Client: What stands out at this site on the target, a dinitrogenase iron-molybdenum cofactor biosynthesis domain-containing protein from Alphaproteobacteria?

Consultant: A phenylalanine in a loop, which all three helices of the starting minibinder touch.

Client: Here is the target: MSAIALPQADRKRWIAVLVARTRRKAVLSPFFSKSDGLLVIDPCSHAREFRQNPERTTEATRELILASGIGRLVCGFIAKPDRDTLSARGIDIRIGSCARSIDALIRDFENLPSA

And the starting binder: SLEEERRKIRKENIQFIKDELEGMEDPKELRDKIEERIEETEKFLGEAEEFREFLPYLKRKLKEVEKLL

Co-folded model of the target and the binder:
């Protein structure tokens, strides 16, 4: 289960994006819960991994994020309890617009407003 | 300001959801999606003014769809 294999401590710079799939493309999910999955990206190597979220609950979403080992997250609306839980684990949470492409959100991460 | 940026994004994401709902054709799927969006939105009523206007919109939309079922 662990997202930590070899050099997992280096994942602090990795970015995850909560994704909703539309007819032909993936977009940022407008809400933290009910997302279809988590896209995990190493911004340095551009390696990508998609992790499905079949239960689509708040608890499952939180566990998926924590298991990924990432340190940076882009999401839509996120309630205070979820923000607090993830921030306490050291995750830098930013709010994104669903009108922007996922790639643009990743490139612009440092300029996105904190959650 | 940071709060102005957050408000702008909230409005954009609310509009995204409205556009999503307007593009759905199957009434049963639309009803289920609206109910889901209502459940999600209710968690935020104390956090931002934008959700206070959005929730009545969703409830009106649900009522309209239920007439088709």
């Amino acid at each position: 289960m662990s997202a930590i294999a070899l050099p997992q401590a280096d994942r602090k710079r990795w970015i995850a994006v909560l994704v909703a799939r539309t007819r032909r493309k993936a977009v940022l999910s407008p809400f933290f819960s009910k997302s279809d999955g988590l896209l995990v990206i190493d911004p340095c190597s551009h390696a990508r991994e998609f992790r499905q979220n079949p239960e689509r609950t708040t608890e499952a979403t939180r566990e998926l994020i924590l298991a990924s080992g990432i340190g940076r997250l882009v999401c839509g609306f996120i309630a205070k309890p979820d923000r607090d839980t993830l921030s306490a684990r050291g995750i830098d949470i930013r709010i994104g617009s669903c009108a922007r492409s996922i790639d643009a959100l990743i490139r612009d991460f440092e300029n996105l407003p904190s959650a | 300001s940071l709060e102005e940026e957050r408000r702008k994004i909230r409005k954009e994401n609310i509009q995204f959801i409205k556009d999503e709902l307007e593009g759905m054709e199957d009434p049963k799927e639309l009803r289920d999606k609206i109910e889901e969006r209502i459940e999600e939105t209710e968690k935020f009523l104390g956090e931002a003014e934008e959700f206070r206007e959005f929730l009545p919109y969703l409830k009106r939309k649900l009522k309209e769809v239920e007439k088709l079922l």

Consultant: That phenylalanine is F77. I give target residues by letter and number, and binder residues by position. Every structure and binding verdict here is predicted, not measured.

Client: What about F to L at position 54, in helix 3, which has no steady target contact?

Consultant: Computed binding holds level, so the parent stays. Leucine makes no lasting contact either.

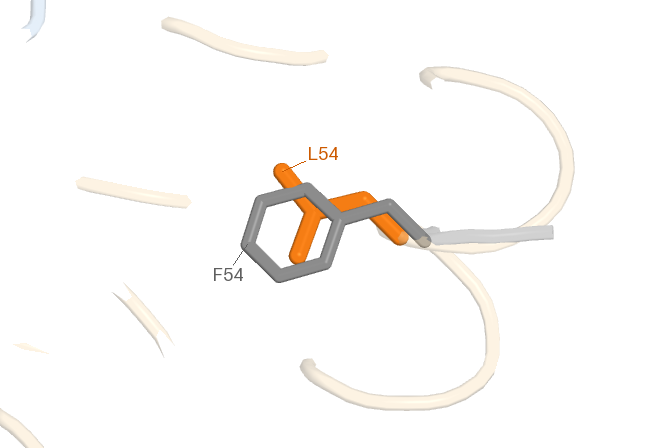
F to L at position 54, with no target residue near enough to draw; close-ups show old side chains gray, new ones orange and target residues blue. Only one of the repeated predictions is pictured each time, with dashes for its possible hydrogen bonds; the text goes by what most predictions agree on, which may be fewer bonds.

Client: And F to L at position 51, where the helix 3 ring rests on F77?

Consultant: Computed binding is about the same. Leucine still meets F77, and position 48 joins it, perhaps compensating for the smaller side chain.

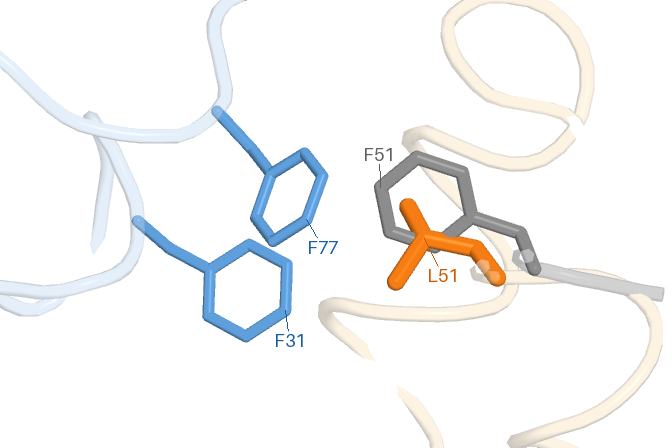
F to L at position 51, beside target F31 and F77.

Client: Position 16, in helix 1, lies against V27, P30 and C98. What does F to Y do?

Consultant: It leaves computed binding steady. Tyrosine loses V27 but keeps P30 and C98, so this edge seems to tolerate a hydroxyl.

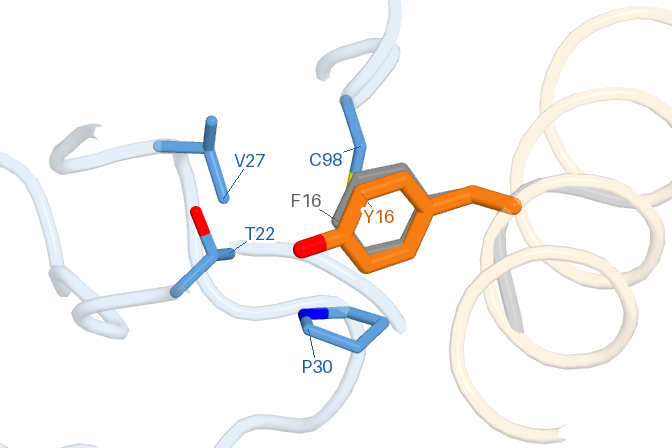
F to Y at position 16, with target T22, V27, P30 and C98.

Client: Take E to A at position 12, N to F at 13, I to V at 14 and F to Y at 44.

Consultant: In the parent, 12 hydrogen-bonds to S97, and 13 to the backbone of G96 and C98. Positions 13 and 14 touch F77, while 44, in helix 2, nestles among F31, F77, I78 and A79. Computed binding goes down sharply. The hydrogen bonds vanish and valine falls short of F77, though tyrosine keeps its neighbors. A phenyl ring cannot replace an amide's bonds to backbone, a plausible cause, but no mutation is isolated.

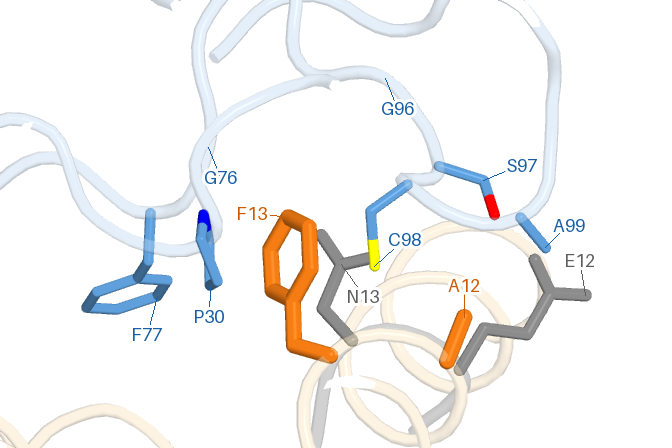
N to F at position 13 and E to A at 12, with target F77, G96, S97 and C98.

Client: E to D at position 5, which leans on P113 from helix 1?

Consultant: No real change in computed binding. The shorter acid still reaches the proline.

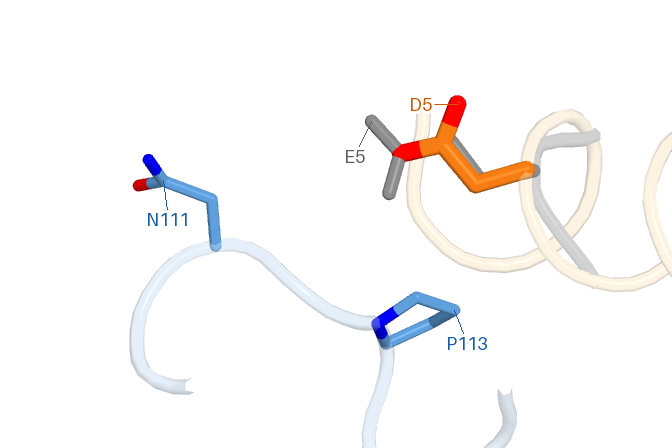
E to D at position 5, near target N111 and P113.

Client: How about E to K at position 5, E to H at 36, R to F at 37 and E to K at 40?

Consultant: Besides position 5 on P113, these lie in helix 2: 36 forms a salt bridge with R56, 36 and 40 touch K34, and 37 and 40 touch F31. Computed binding goes down. Lysine at 40 bonds to S33, but the R56 bridge disappears, as does position 43's bond to T58. Removing acids beside a basic patch probably hurts, though the blame may be shared.

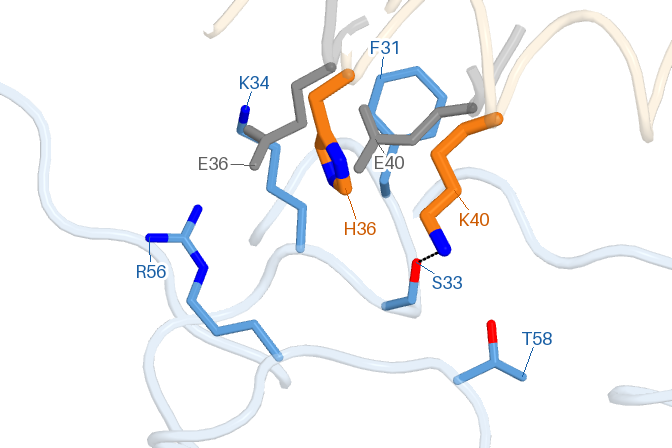
E to K at position 40 and E to H at 36, with target F31, S33, K34 and R56.

Client: L to E at position 2, at the start of helix 1, against P113?

Consultant: Computed binding goes up, and this candidate becomes the parent. Glutamate keeps P113 and bonds to the backbone of S114, while position 6 gives up one of its bonds to that serine. The exchange may help in this setting.

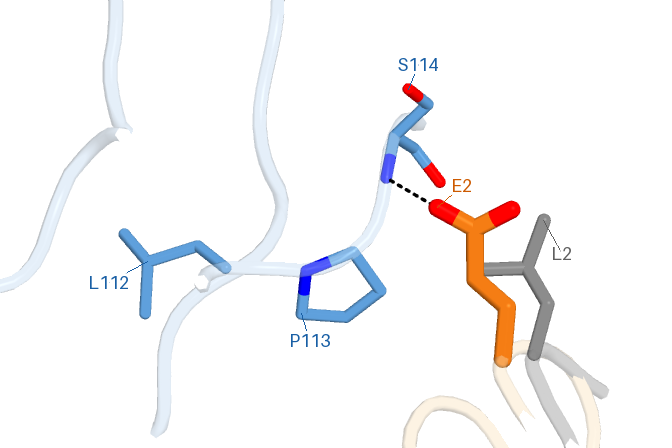
L to E at position 2, with target L112, P113 and S114.

Client: Consider G to E at position 23, L to Q at 30, E to K at 42 and P to V at 56. They span the three helices, and none holds a steady target contact.

Consultant: Up goes computed binding, and all four pass into the new parent. Position 23 only grazes R23, and position 47 loses a salt bridge to R83, so contacts do not explain it. Replacing glycine and proline might steady the helices.

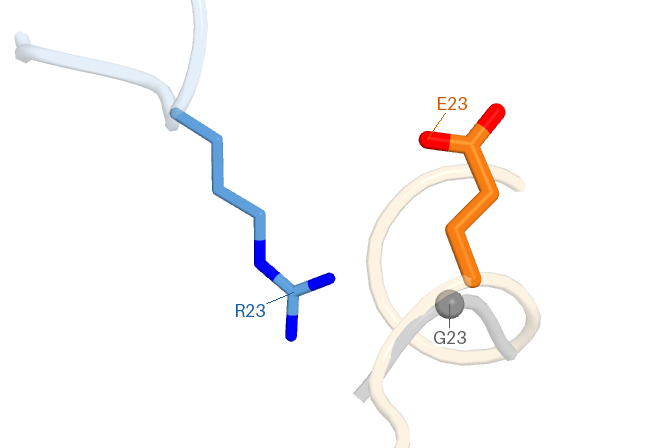
G to E at position 23, near target R23.

Client: E to A at position 5, the glutamate on P113?

Consultant: Computed binding stays put. Even alanine touches the proline, suggesting the charge is dispensable.

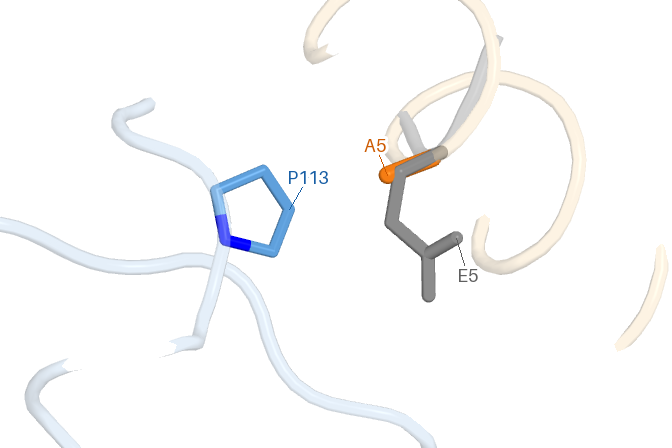
E to A at position 5, beside target P113.

Client: R to S at position 37, which lies against F31?

Consultant: This candidate matches the parent in computed binding. Serine still meets F31, so arginine's length apparently adds little.

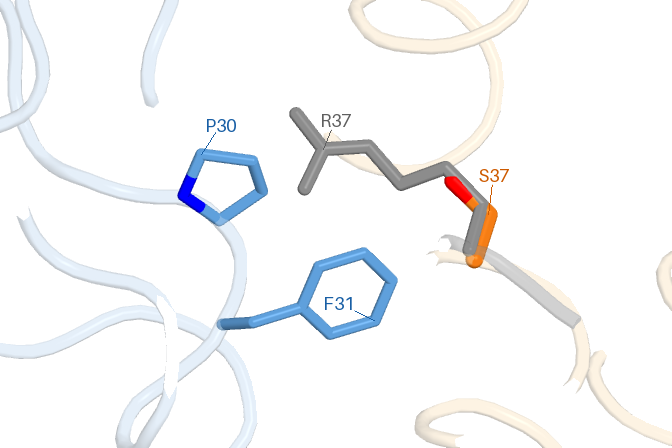
R to S at position 37, with target P30 and F31.

Client: What of R to K at position 6, E to D at 22, M to I at 24 and R to A at 37?

Consultant: Position 6 touches P113 and bonds to the S114 backbone, 22 has no steady partner, 24 brushes R23 from a loop, and 37 meets F31. Computed binding is essentially unchanged. Lysine and alanine preserve the contacts at 6 and 37, which may be why; 22 and 24 stay clear.

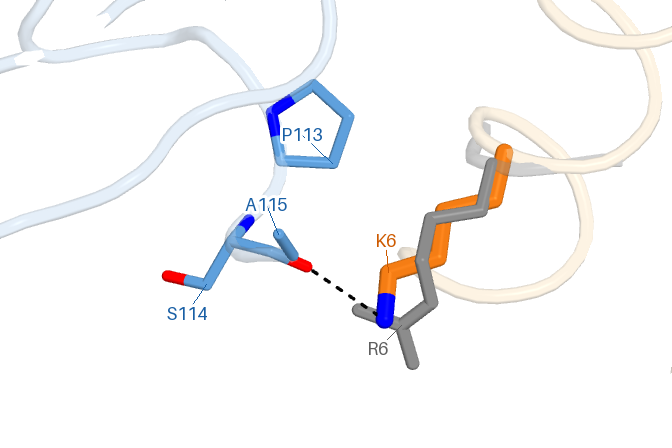
R to K at position 6, with target P113, S114 and A115.

Client: Suppose E to I at position 39, E to D at 40, F to A at 44 and F to H at 51.

Consultant: The parent's 39 forms a salt bridge with K34, 40 touches F31 and K34 and bonds to S33, 44 spans F31 and F77 through A79, and 51 rests on F77. Computed binding goes down a long way. Alanine loses I78 and A79, and histidine hardly reaches F77. Positions 36 and 40 now bridge to K34, so lost hydrophobic cover is the likelier cause, though unproven.

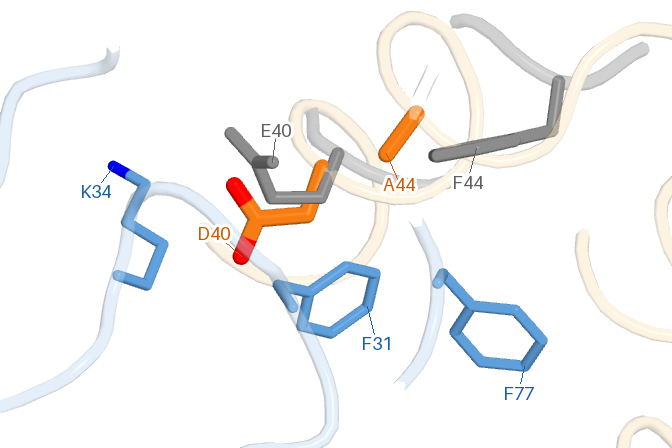
F to A at position 44 and E to D at 40, with the old binder overlaid on the new pose, beside target F31, K34 and F77.

Client: Does F to L at position 51, the ring on F77, behave the same in the current parent?

Consultant: This time computed binding goes down. Leucine still touches F77; position 40 loses its S33 bond, while 47 gains links to K80 and R83. Those shifts give no clear explanation, but tolerance for leucine seems to depend on the rest of the binder.

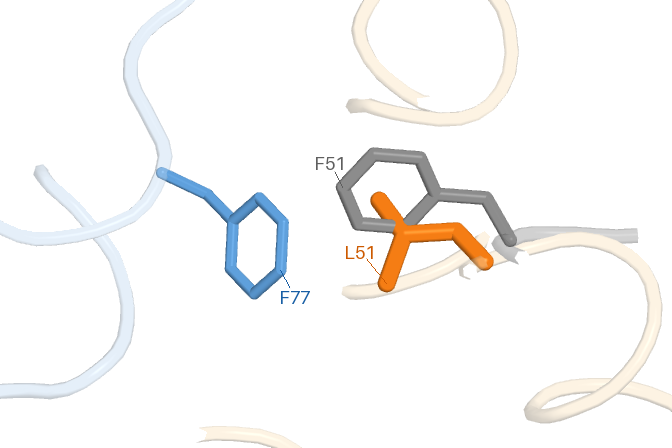
F to L at position 51, against target F77.

Client: And E back to L at position 2, where glutamate touches P113 and bonds to S114?

Consultant: Computed binding scarcely moves, and the parent keeps glutamate. Leucine holds P113, and position 6 regains its bond to S114. Glutamate's earlier advantage evidently does not hold in every background.

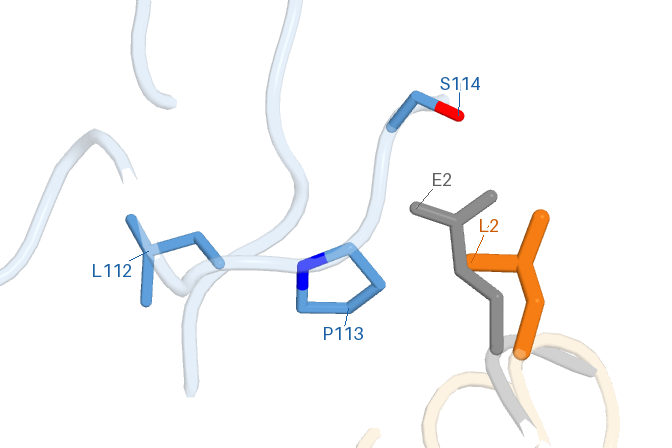
E to L at position 2, with target L112, P113 and S114.

Client: E to A at position 39, the salt-bridge partner of K34?

Consultant: Computed binding remains level. The bridge is gone, but the acids at 36 and 40 may suffice around K34.

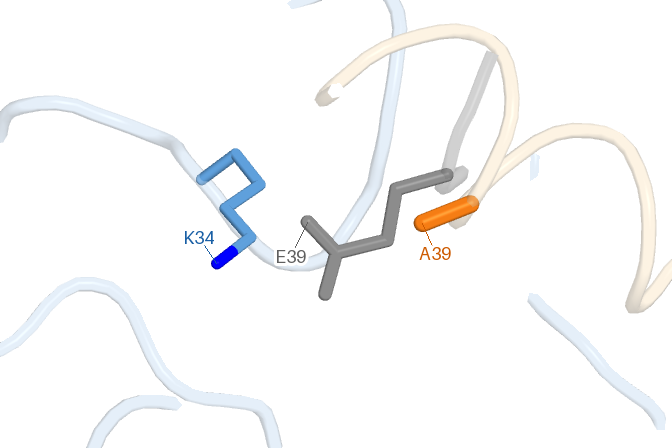
E to A at position 39, near target K34.

Client: What happens with E to L at position 12, N to R at 13, R to D at 37 and E to L at 39?

Consultant: The parent uses 12 to bond to S97, 13 to bond to the G96 and C98 backbone, 37 to touch F31 and 39 to pair with K34. Computed binding goes down steeply, and the binder's placement is too uncertain to read contacts. Since 37 and 39 tolerate other substitutions, suspicion falls on 12 and 13, without singling either out.

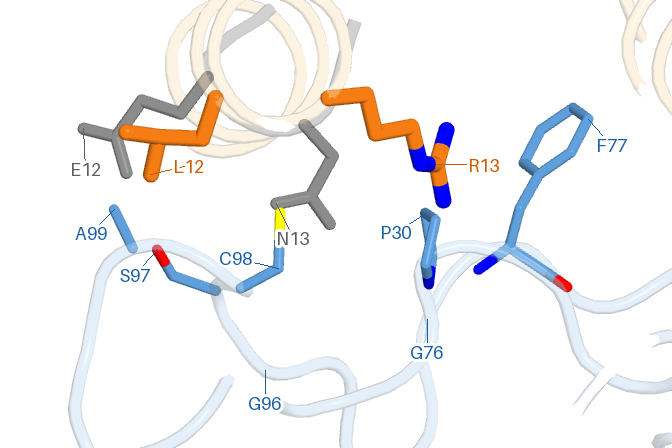
N to R at position 13 and E to L at 12, with target F77, G96, S97 and C98.

Client: E to D at position 23, which just brushes R23?

Consultant: The candidate and parent are about even in computed binding. Aspartate loses that faint contact, which probably contributes little.

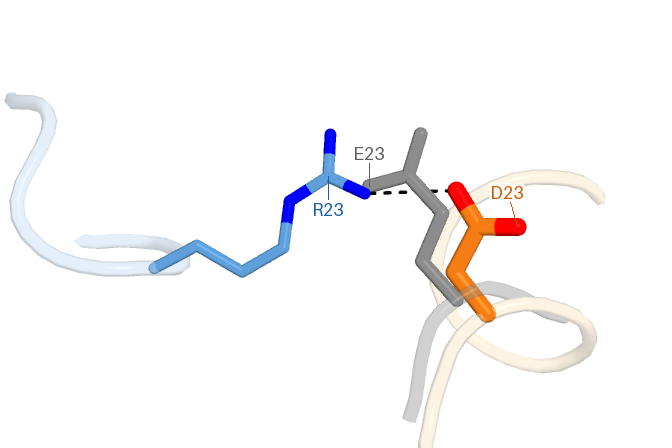
E to D at position 23, near target R23.

Client: Which design comes out best?

Consultant: The parent with glutamate at 2 and 23, glutamine at 30, lysine at 42 and valine at 56. Its computed binding is above the start's, and its interface is confidently predicted.

Its sequence is: SEEEERRKIRKENIQFIKDELEEMEDPKEQRDKIEERIEETKKFLGEAEEFREFLVYLKRKLKEVEKLL

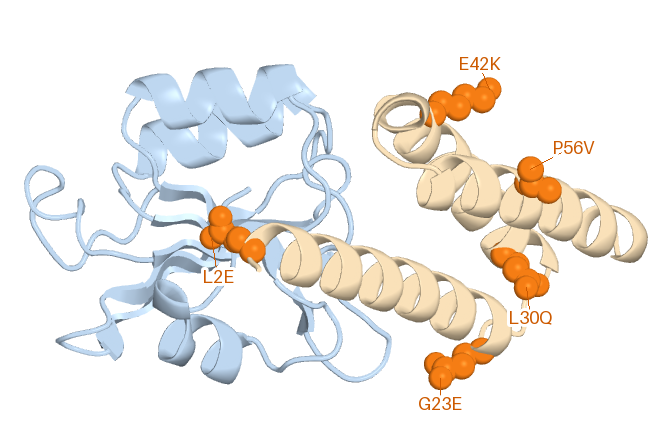
The final complex, target pale blue and binder pale orange, with side chains that differ from the start as orange spheres.

Client: So what does this target want?

Consultant: The predictions favor hydrophobic cover for F31 and F77, with phenylalanine at binder positions 44 and 51 and isoleucine at 14 and 17. Isoleucine at 9 lies along I95 to S97, and either phenylalanine or tyrosine at 16 suits P30 and C98. They favor asparagine at 13 for the G96 and C98 backbone, glutamate at 12 for S97, and acids at 36 and 40 facing K34 and R56, although that evidence comes from grouped mutations. Positions 5, 37 and 39 are forgiving. Avoid bulky replacements at 13, shrinking the rings at 44 and 51, and stripping the acids from helix 2 together.